Researcher: The target is a stress-response A/B barrel domain-containing protein from Clostridium, possibly just one domain of it. The site spans helices and a loop, and the binder is an 84-residue minibinder.

Target sequence: MFTHIVLFKLKEPTTENLKFVEKTLLSMNGMIKELKRLEVGVDVIKSDRSYDVGIITRFDNKEDYLSYDVNEFHVEKVKKVIGPYMEGSKTLDF

Starting binder: SEKLEEAKEALEILKEGKEKNYRQKIYMLIIDVMQMAQELGSKELLKKVVSLKGLFVKTKDAEEIIAKLEEVIEEVEAADEAAQ

A model of the two together, with the target as the first chain:
């Protein structure tokens, strides 16, 4: 099993923008064969260390993650759509 | 269904052309319709909505997208009624 985690920081973390980003990330459910598990959350603590939106994705193996990474739906309909809202992100893979 | 009625209301507001952040709201509506197509199990409708989602990313013409989205929502409504 391979796990890819991303923490996003938004330029403007308004309620509307957070909801849009969350909904766009969740739209991958049922659309990408290799993506076995998808969890999306909006931060509720809002501390100085907090990010704004988190995503946890799970795959059978690293090769399936690499296929997901370049998948057309992921790239064109999710990644490119939310990209302009992002100030930055951090990842963890295991 | 409640989701369908909410989608129809959102569409009518968008057609008025007065919405702040209307492109963001259009995309969210497309995603809602995509979920309805998935729940109905209609591969045909799902393909139409995914195609429309892709077109929306590539085009600045919101009026064309809204018109196509209205058409798909009518198809979802017809399919939903047939399933009752």
């Amino acid at each position: 099993m391979f796990t890819h985690i991303v923490l996003f920081k938004l330029k403007e973390p308004t309620t509307e923008n957070l909801k849009f980003v969350e909904k766009t990330l969740l739209s991958m459910n049922g659309m990408i064969k290799e993506l076995k598990r998808l969890e999306v959350g909006v931060d509720v603590i809002k501390s100085d260390r907090s990010y704004d939106v988190g995503i946890i994705t799970r795959f059978d193996n690293k090769e399936d993650y690499l296929s997901y990474d370049v998948n057309e739906f992921h790239v064109e309909k999710v990644k490119k759509v939310i990209g302009p809202y992002m100030e930055g992100s951090k990842t963890l893979d295991f | 269904s409640e989701k369908l009625e909410e989608a129809k209301e959102a569409l009518e507001i968008l057609k008025e052309g007065k919405e702040k952040n209307y492109r963001q709201k259009i995309y969210m509506l497309i995603i809602d319709v995509m979920q309805m197509a998935q729940e109905l199990g209609s591969k045909e409708l799902l393909k139409k909505v995914v195609s429309l989602k892709g077109l929306f990313v590539k085009t600045k013409d919101a009026e064309e997208i809204i018109a196509k989205l209205e058409e798909v929502i009518e198809e979802v409504e017809a399919a939903d009624e047939a399933a009752q």

Modeller: All structures and binding outcomes here come from computation, not measurement. The binder's second and third helices supply most of the starting contacts. Each trial makes one change to the incumbent, the best design so far.

Researcher: What does Met28→Gln do in helix 2?

Modeller: Predicted affinity falls. The methionine rests against target Lys19, Phe20 and Lys23, whereas the variant cannot be placed reliably. A polar amide probably suits that ring and the lysines' hydrocarbon stems less well.

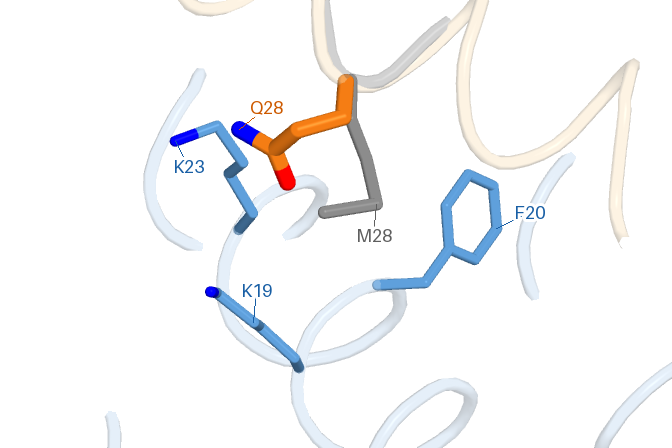
Met28→Gln overlaid on the earlier pose by target Lys19, Phe20 and Lys23, with the old side chain gray, the new orange and the target blue. Each close-up shows one of several predicted models, with close polar atoms joined by dashes; the description keeps to bonds found in a majority of the models.

Researcher: And Val57→Ile, in helix 3?

Modeller: It is expected to hurt. Valine only grazes target Glu76 and Val81, and with isoleucine the binding arrangement becomes uncertain. Such light contacts don't explain the loss.

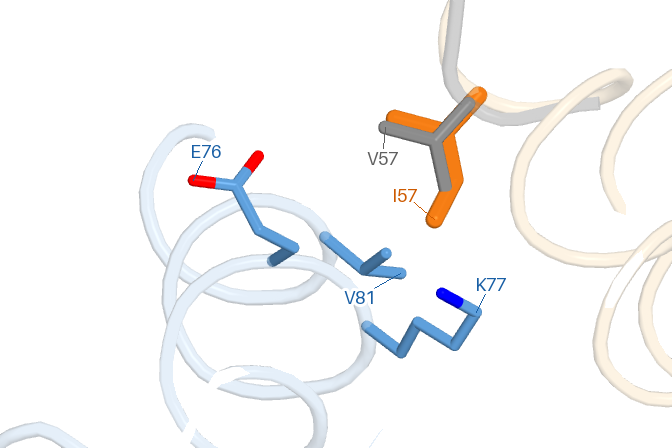
Val57→Ile near target Glu76, Lys77 and Val81.

Researcher: What about Asp32→Asn, in helix 2?

Modeller: Predicted affinity drops. Aspartate forms a salt bridge with target Lys23, and the variant has no dependable placement. Asparagine is similar in size but neutral, so the charge probably matters.

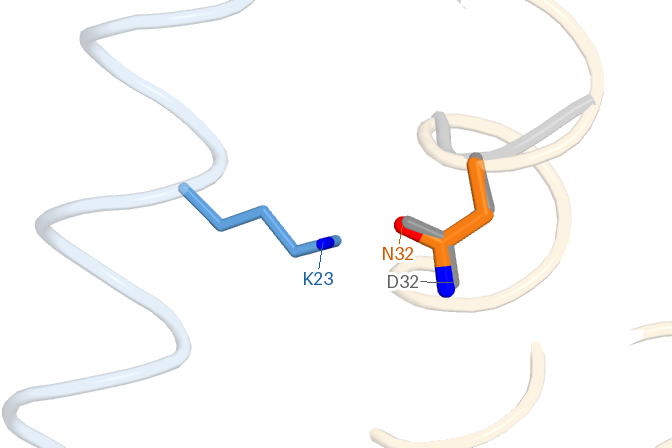
Asp32→Asn overlaid on the earlier pose beside target Lys23.

Researcher: How does Met34→Gln fare on that helix?

Modeller: Predicted affinity rises sharply, making this the incumbent. Methionine lies against target Ser27, Met31 and Phe73. Glutamine keeps the Met31 contact and hydrogen-bonds to Ser27's backbone, which plausibly anchors the helix. Binder Gln38 also gains packing on Met31, while binder Val50 loses its packing on target Lys77.

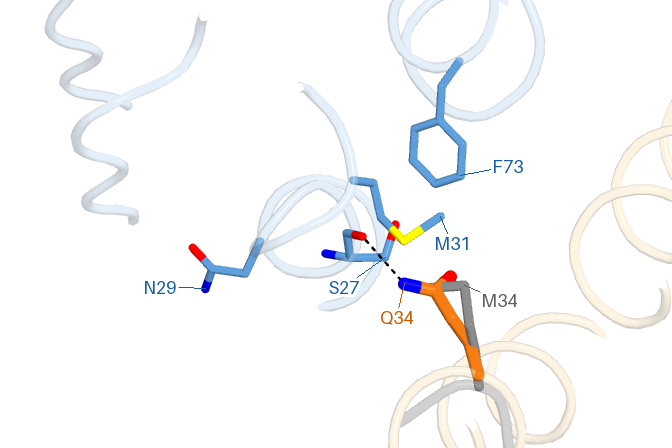
Met34→Gln among target Ser27, Asn29, Met31 and Phe73.

Researcher: And Gln34→Val at the same spot?

Modeller: That is expected to hurt badly. No trustworthy complex emerges. Valine's short, nonpolar side chain cannot make glutamine's bond to the target backbone, which supports a need for reach and polarity.

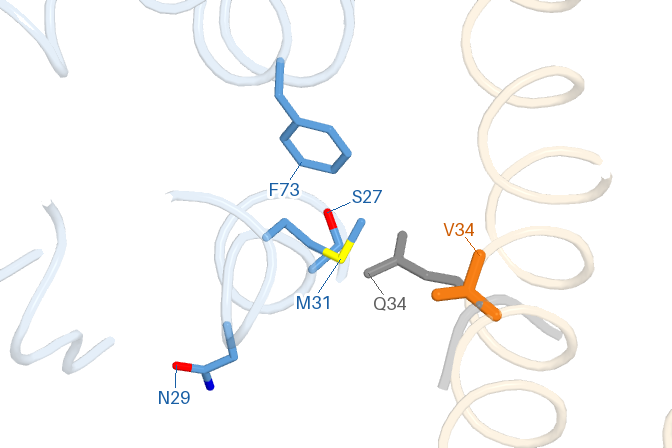
Gln34→Val among target Ser27, Asn29, Met31 and Phe73.

Researcher: What happens with Asp32→Arg?

Modeller: Predicted affinity falls steeply, and the binder's placement is unresolved. A positive side chain replaces the partner of target Lys23 and may repel it. That fits reversing the charge costing more than removing it.

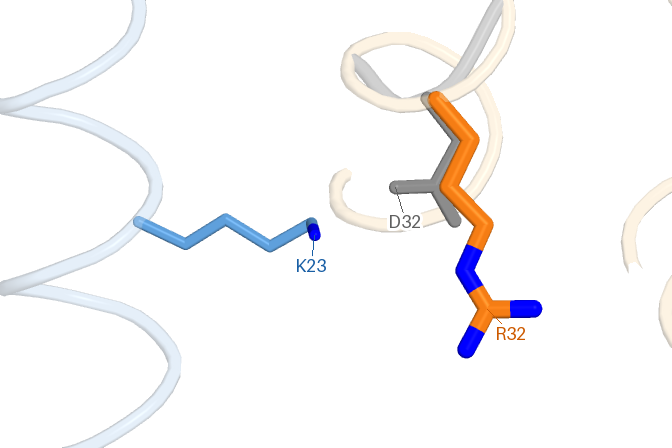
Asp32→Arg overlaid on the earlier pose beside target Lys23.

Researcher: What of Tyr27→Phe, in helix 2?

Modeller: The change is expected to hurt. The ring still meets target Phe20 and Val81 and adds Thr24, but the hydrogen bond to Lys77's backbone goes with the hydroxyl. The added packing apparently cannot replace it.

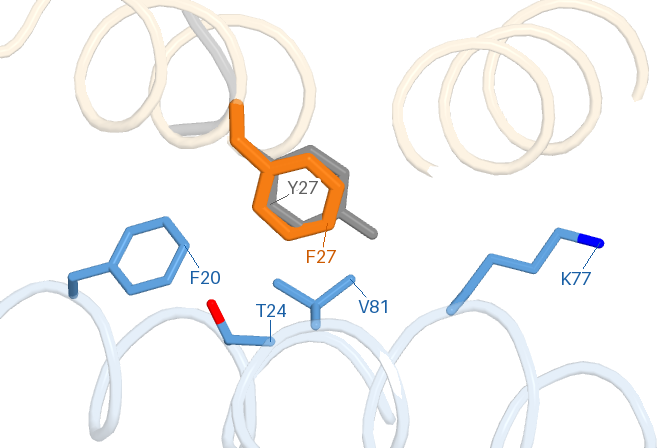
Tyr27→Phe with target Phe20, Thr24, Lys77 and Val81.

Researcher: And Leu46→Phe, in helix 3?

Modeller: Predicted affinity takes a large fall. Leucine sits against target Met31, while the variant's docking is uncertain. Both side chains are hydrophobic, so the larger, rigid ring may simply not fit.

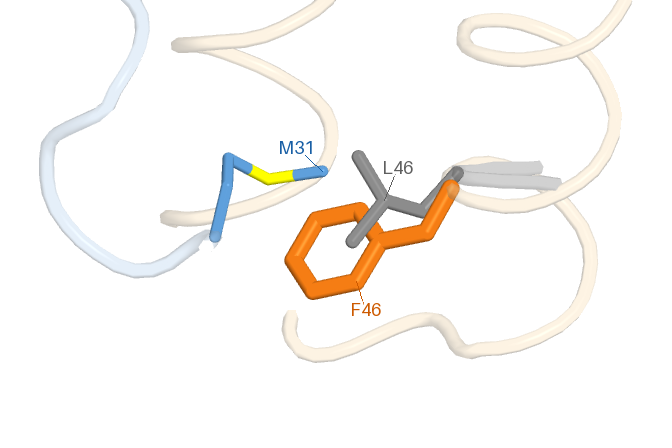
Leu46→Phe beside target Met31.

Researcher: How about Gly54→Ser, further along?

Modeller: Predicted affinity holds about level, so the incumbent stays. Glycine scarcely reaches target Lys77, and serine hydrogen-bonds to it. That bond may do little more than replace bonds to water.

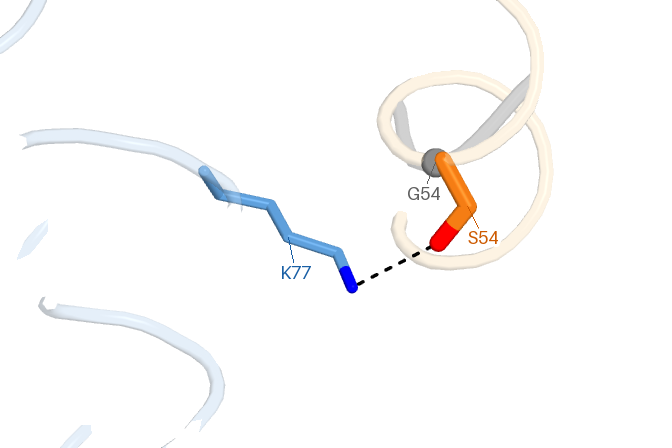
Gly54→Ser beside target Lys77.

Researcher: What does Gln24→Glu do in helix 2?

Modeller: It is expected to hurt greatly. Glutamine hydrogen-bonds to target Asn17 and Tyr85 and lies against Phe20 and Tyr85. Glutamate loses only the Asn17 bond, but also puts negative charge by those rings and near target Glu16, which may be the greater cost.

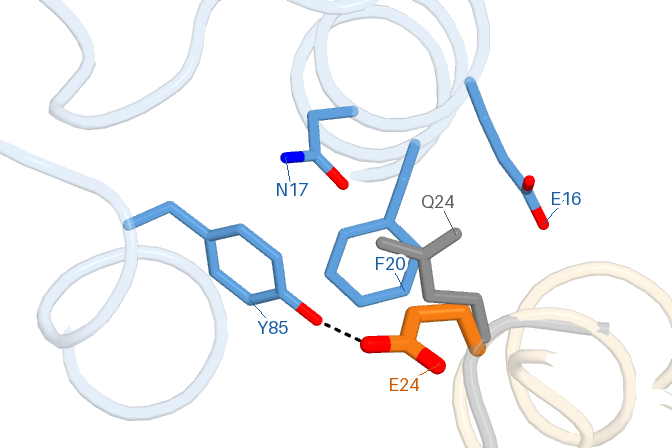
Gln24→Glu with target Glu16, Asn17, Phe20 and Tyr85.

Researcher: And Val50→Asn, in helix 3?

Modeller: Predicted affinity is essentially unchanged, and valine stays. It brushes target Met31, Phe73 and Lys77, while asparagine brushes just the latter two, suggesting a peripheral position. Binder Lys53 also loses its hydrogen bond to target Ser27, at no evident cost.

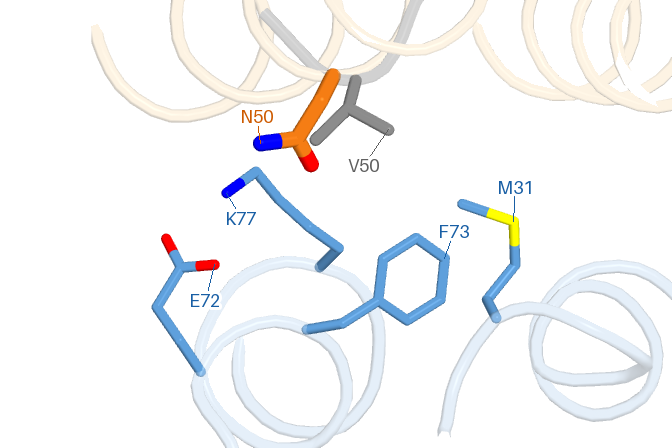
Val50→Asn near target Met31, Glu72, Phe73 and Lys77.

Researcher: What about Ile31→Leu, in helix 2?

Modeller: Predicted affinity declines. Isoleucine fits against target Lys23, Thr24 and Ser27, but leucine misses Ser27. Binder Gln34 and Gln38 also stop packing on target Met31. The isomers differ in branching, so shape seems to matter.

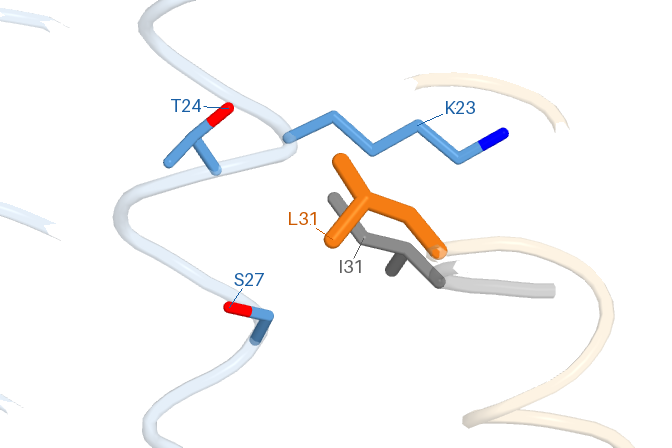
Ile31→Leu against target Lys23, Thr24 and Ser27.

Researcher: And Asn21→Val, in the loop before helix 2?

Modeller: It is expected to hurt. In the incumbent, asparagine only skims target Glu16, and valine makes no lasting contact. That explains little, though asparagine may better suit the loop's shape.

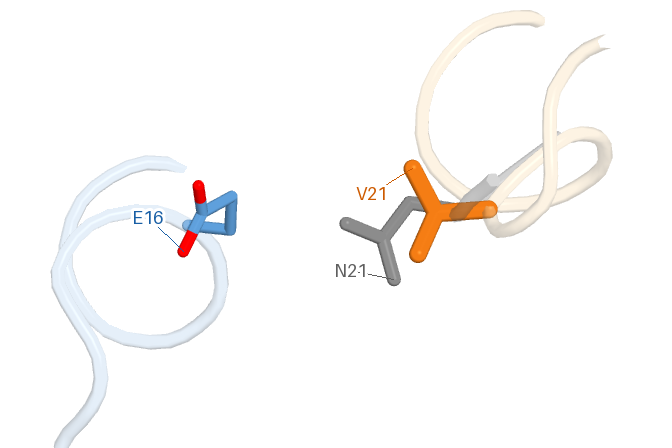
Asn21→Val near target Glu16.

Researcher: How does Lys53→Met fare in helix 3?

Modeller: It is expected to help, and becomes the incumbent. Lysine hydrogen-bonds to target Ser27 and lies along Lys77. Methionine gives up the bond but packs against both Phe73 and Lys77, probably benefiting from nonpolar contact and from removing a positive charge beside another. The gain comes despite binder Gln34 and Gln38 losing their packing on target Met31.

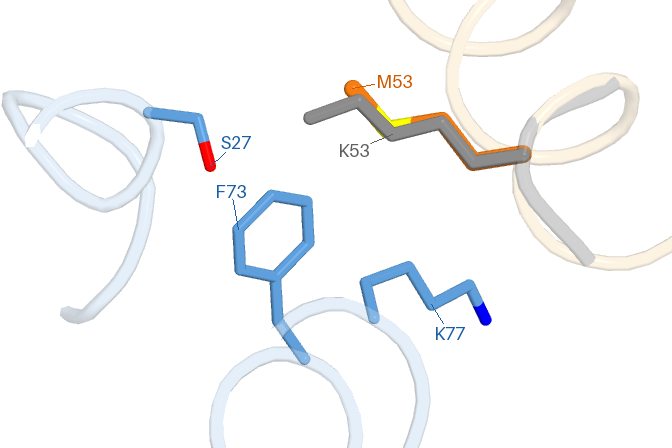
Lys53→Met with target Ser27, Phe73 and Lys77.

Researcher: What happens with Gln24→Met?

Modeller: Predicted affinity barely moves, so glutamine stays. Methionine gives up both hydrogen bonds but nestles against target Glu16, Asn17, Phe20 and Tyr85. Packing apparently compensates, which suggests glutamate's problem is its charge.

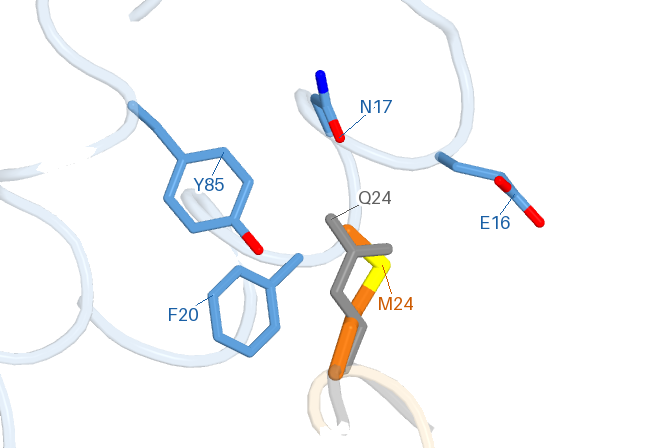
Gln24→Met with target Glu16, Asn17, Phe20 and Tyr85.

Researcher: And Gly54→Ser, now next to binder Met53?

Modeller: It is expected to neither help nor hurt, and glycine remains. Serine again turns a glancing contact with target Lys77 into a hydrogen bond, which seems worth little with either neighbour.

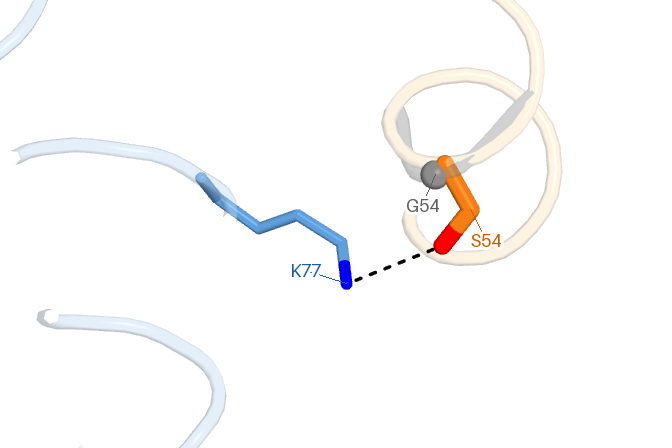
Gly54→Ser beside target Lys77.

Researcher: What about Gln35→Glu, in helix 2?

Modeller: Predicted affinity stays much the same, so the change is not kept. Glutamine has no persistent target contact, and glutamate just grazes target Lys23, probably too loosely for the opposite charges to count.

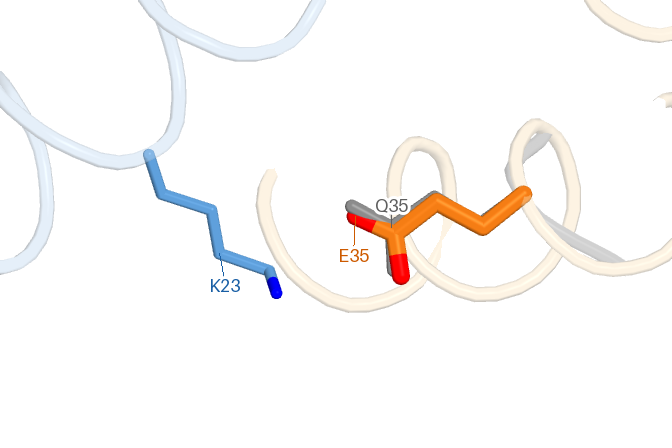
Gln35→Glu near target Lys23.

Researcher: Which design comes out best overall?

Modeller: The one carrying Met34→Gln and Lys53→Met. Its predicted affinity is far above the starting design's, and its interface is modelled with confidence.

Final binder: SEKLEEAKEALEILKEGKEKNYRQKIYMLIIDVQQMAQELGSKELLKKVVSLMGLFVKTKDAEEIIAKLEEVIEEVEAADEAAQ

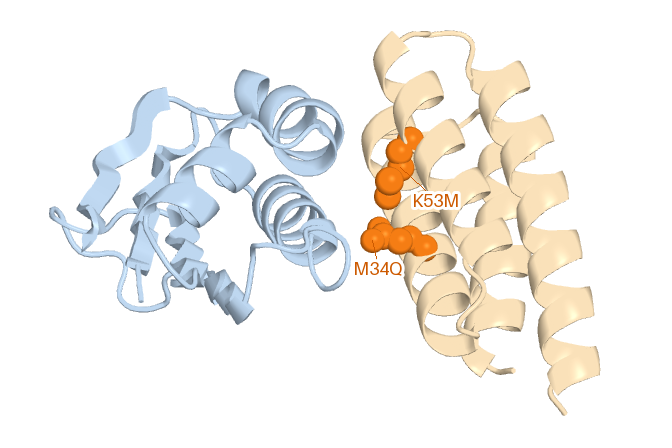
The final complex, with the target pale blue, the binder pale orange and the side chains changed from the start as orange spheres.

Researcher: So what does this target want from a binder?

Modeller: The predictions favor close nonpolar packing with a few well-placed polar groups. On helix 2, that means Met28 against target Phe20 and the neighbouring lysines, Ile31 against target Lys23, Thr24 and Ser27, and a negative Asp32 facing Lys23. Binder Tyr27, Gln34 and Gln38 hydrogen-bond to the target backbone at Lys77, Ser27 and Asn29 respectively, though Gln38 is never varied. Binder position 24 suits a long neutral side chain, glutamine or methionine. On helix 3, the predictions favor Leu46 against target Met31 and Met53 against target Phe73 and Lys77.

They disfavor negative charge at binder position 24, losing or reversing the charge at 32, dropping the hydroxyl at 27, glutamine at 28, leucine at 31, valine at 21 or 34, and extra bulk at 46 or 57. The polar changes tried at 35, 50 and 54 bring no predicted gain.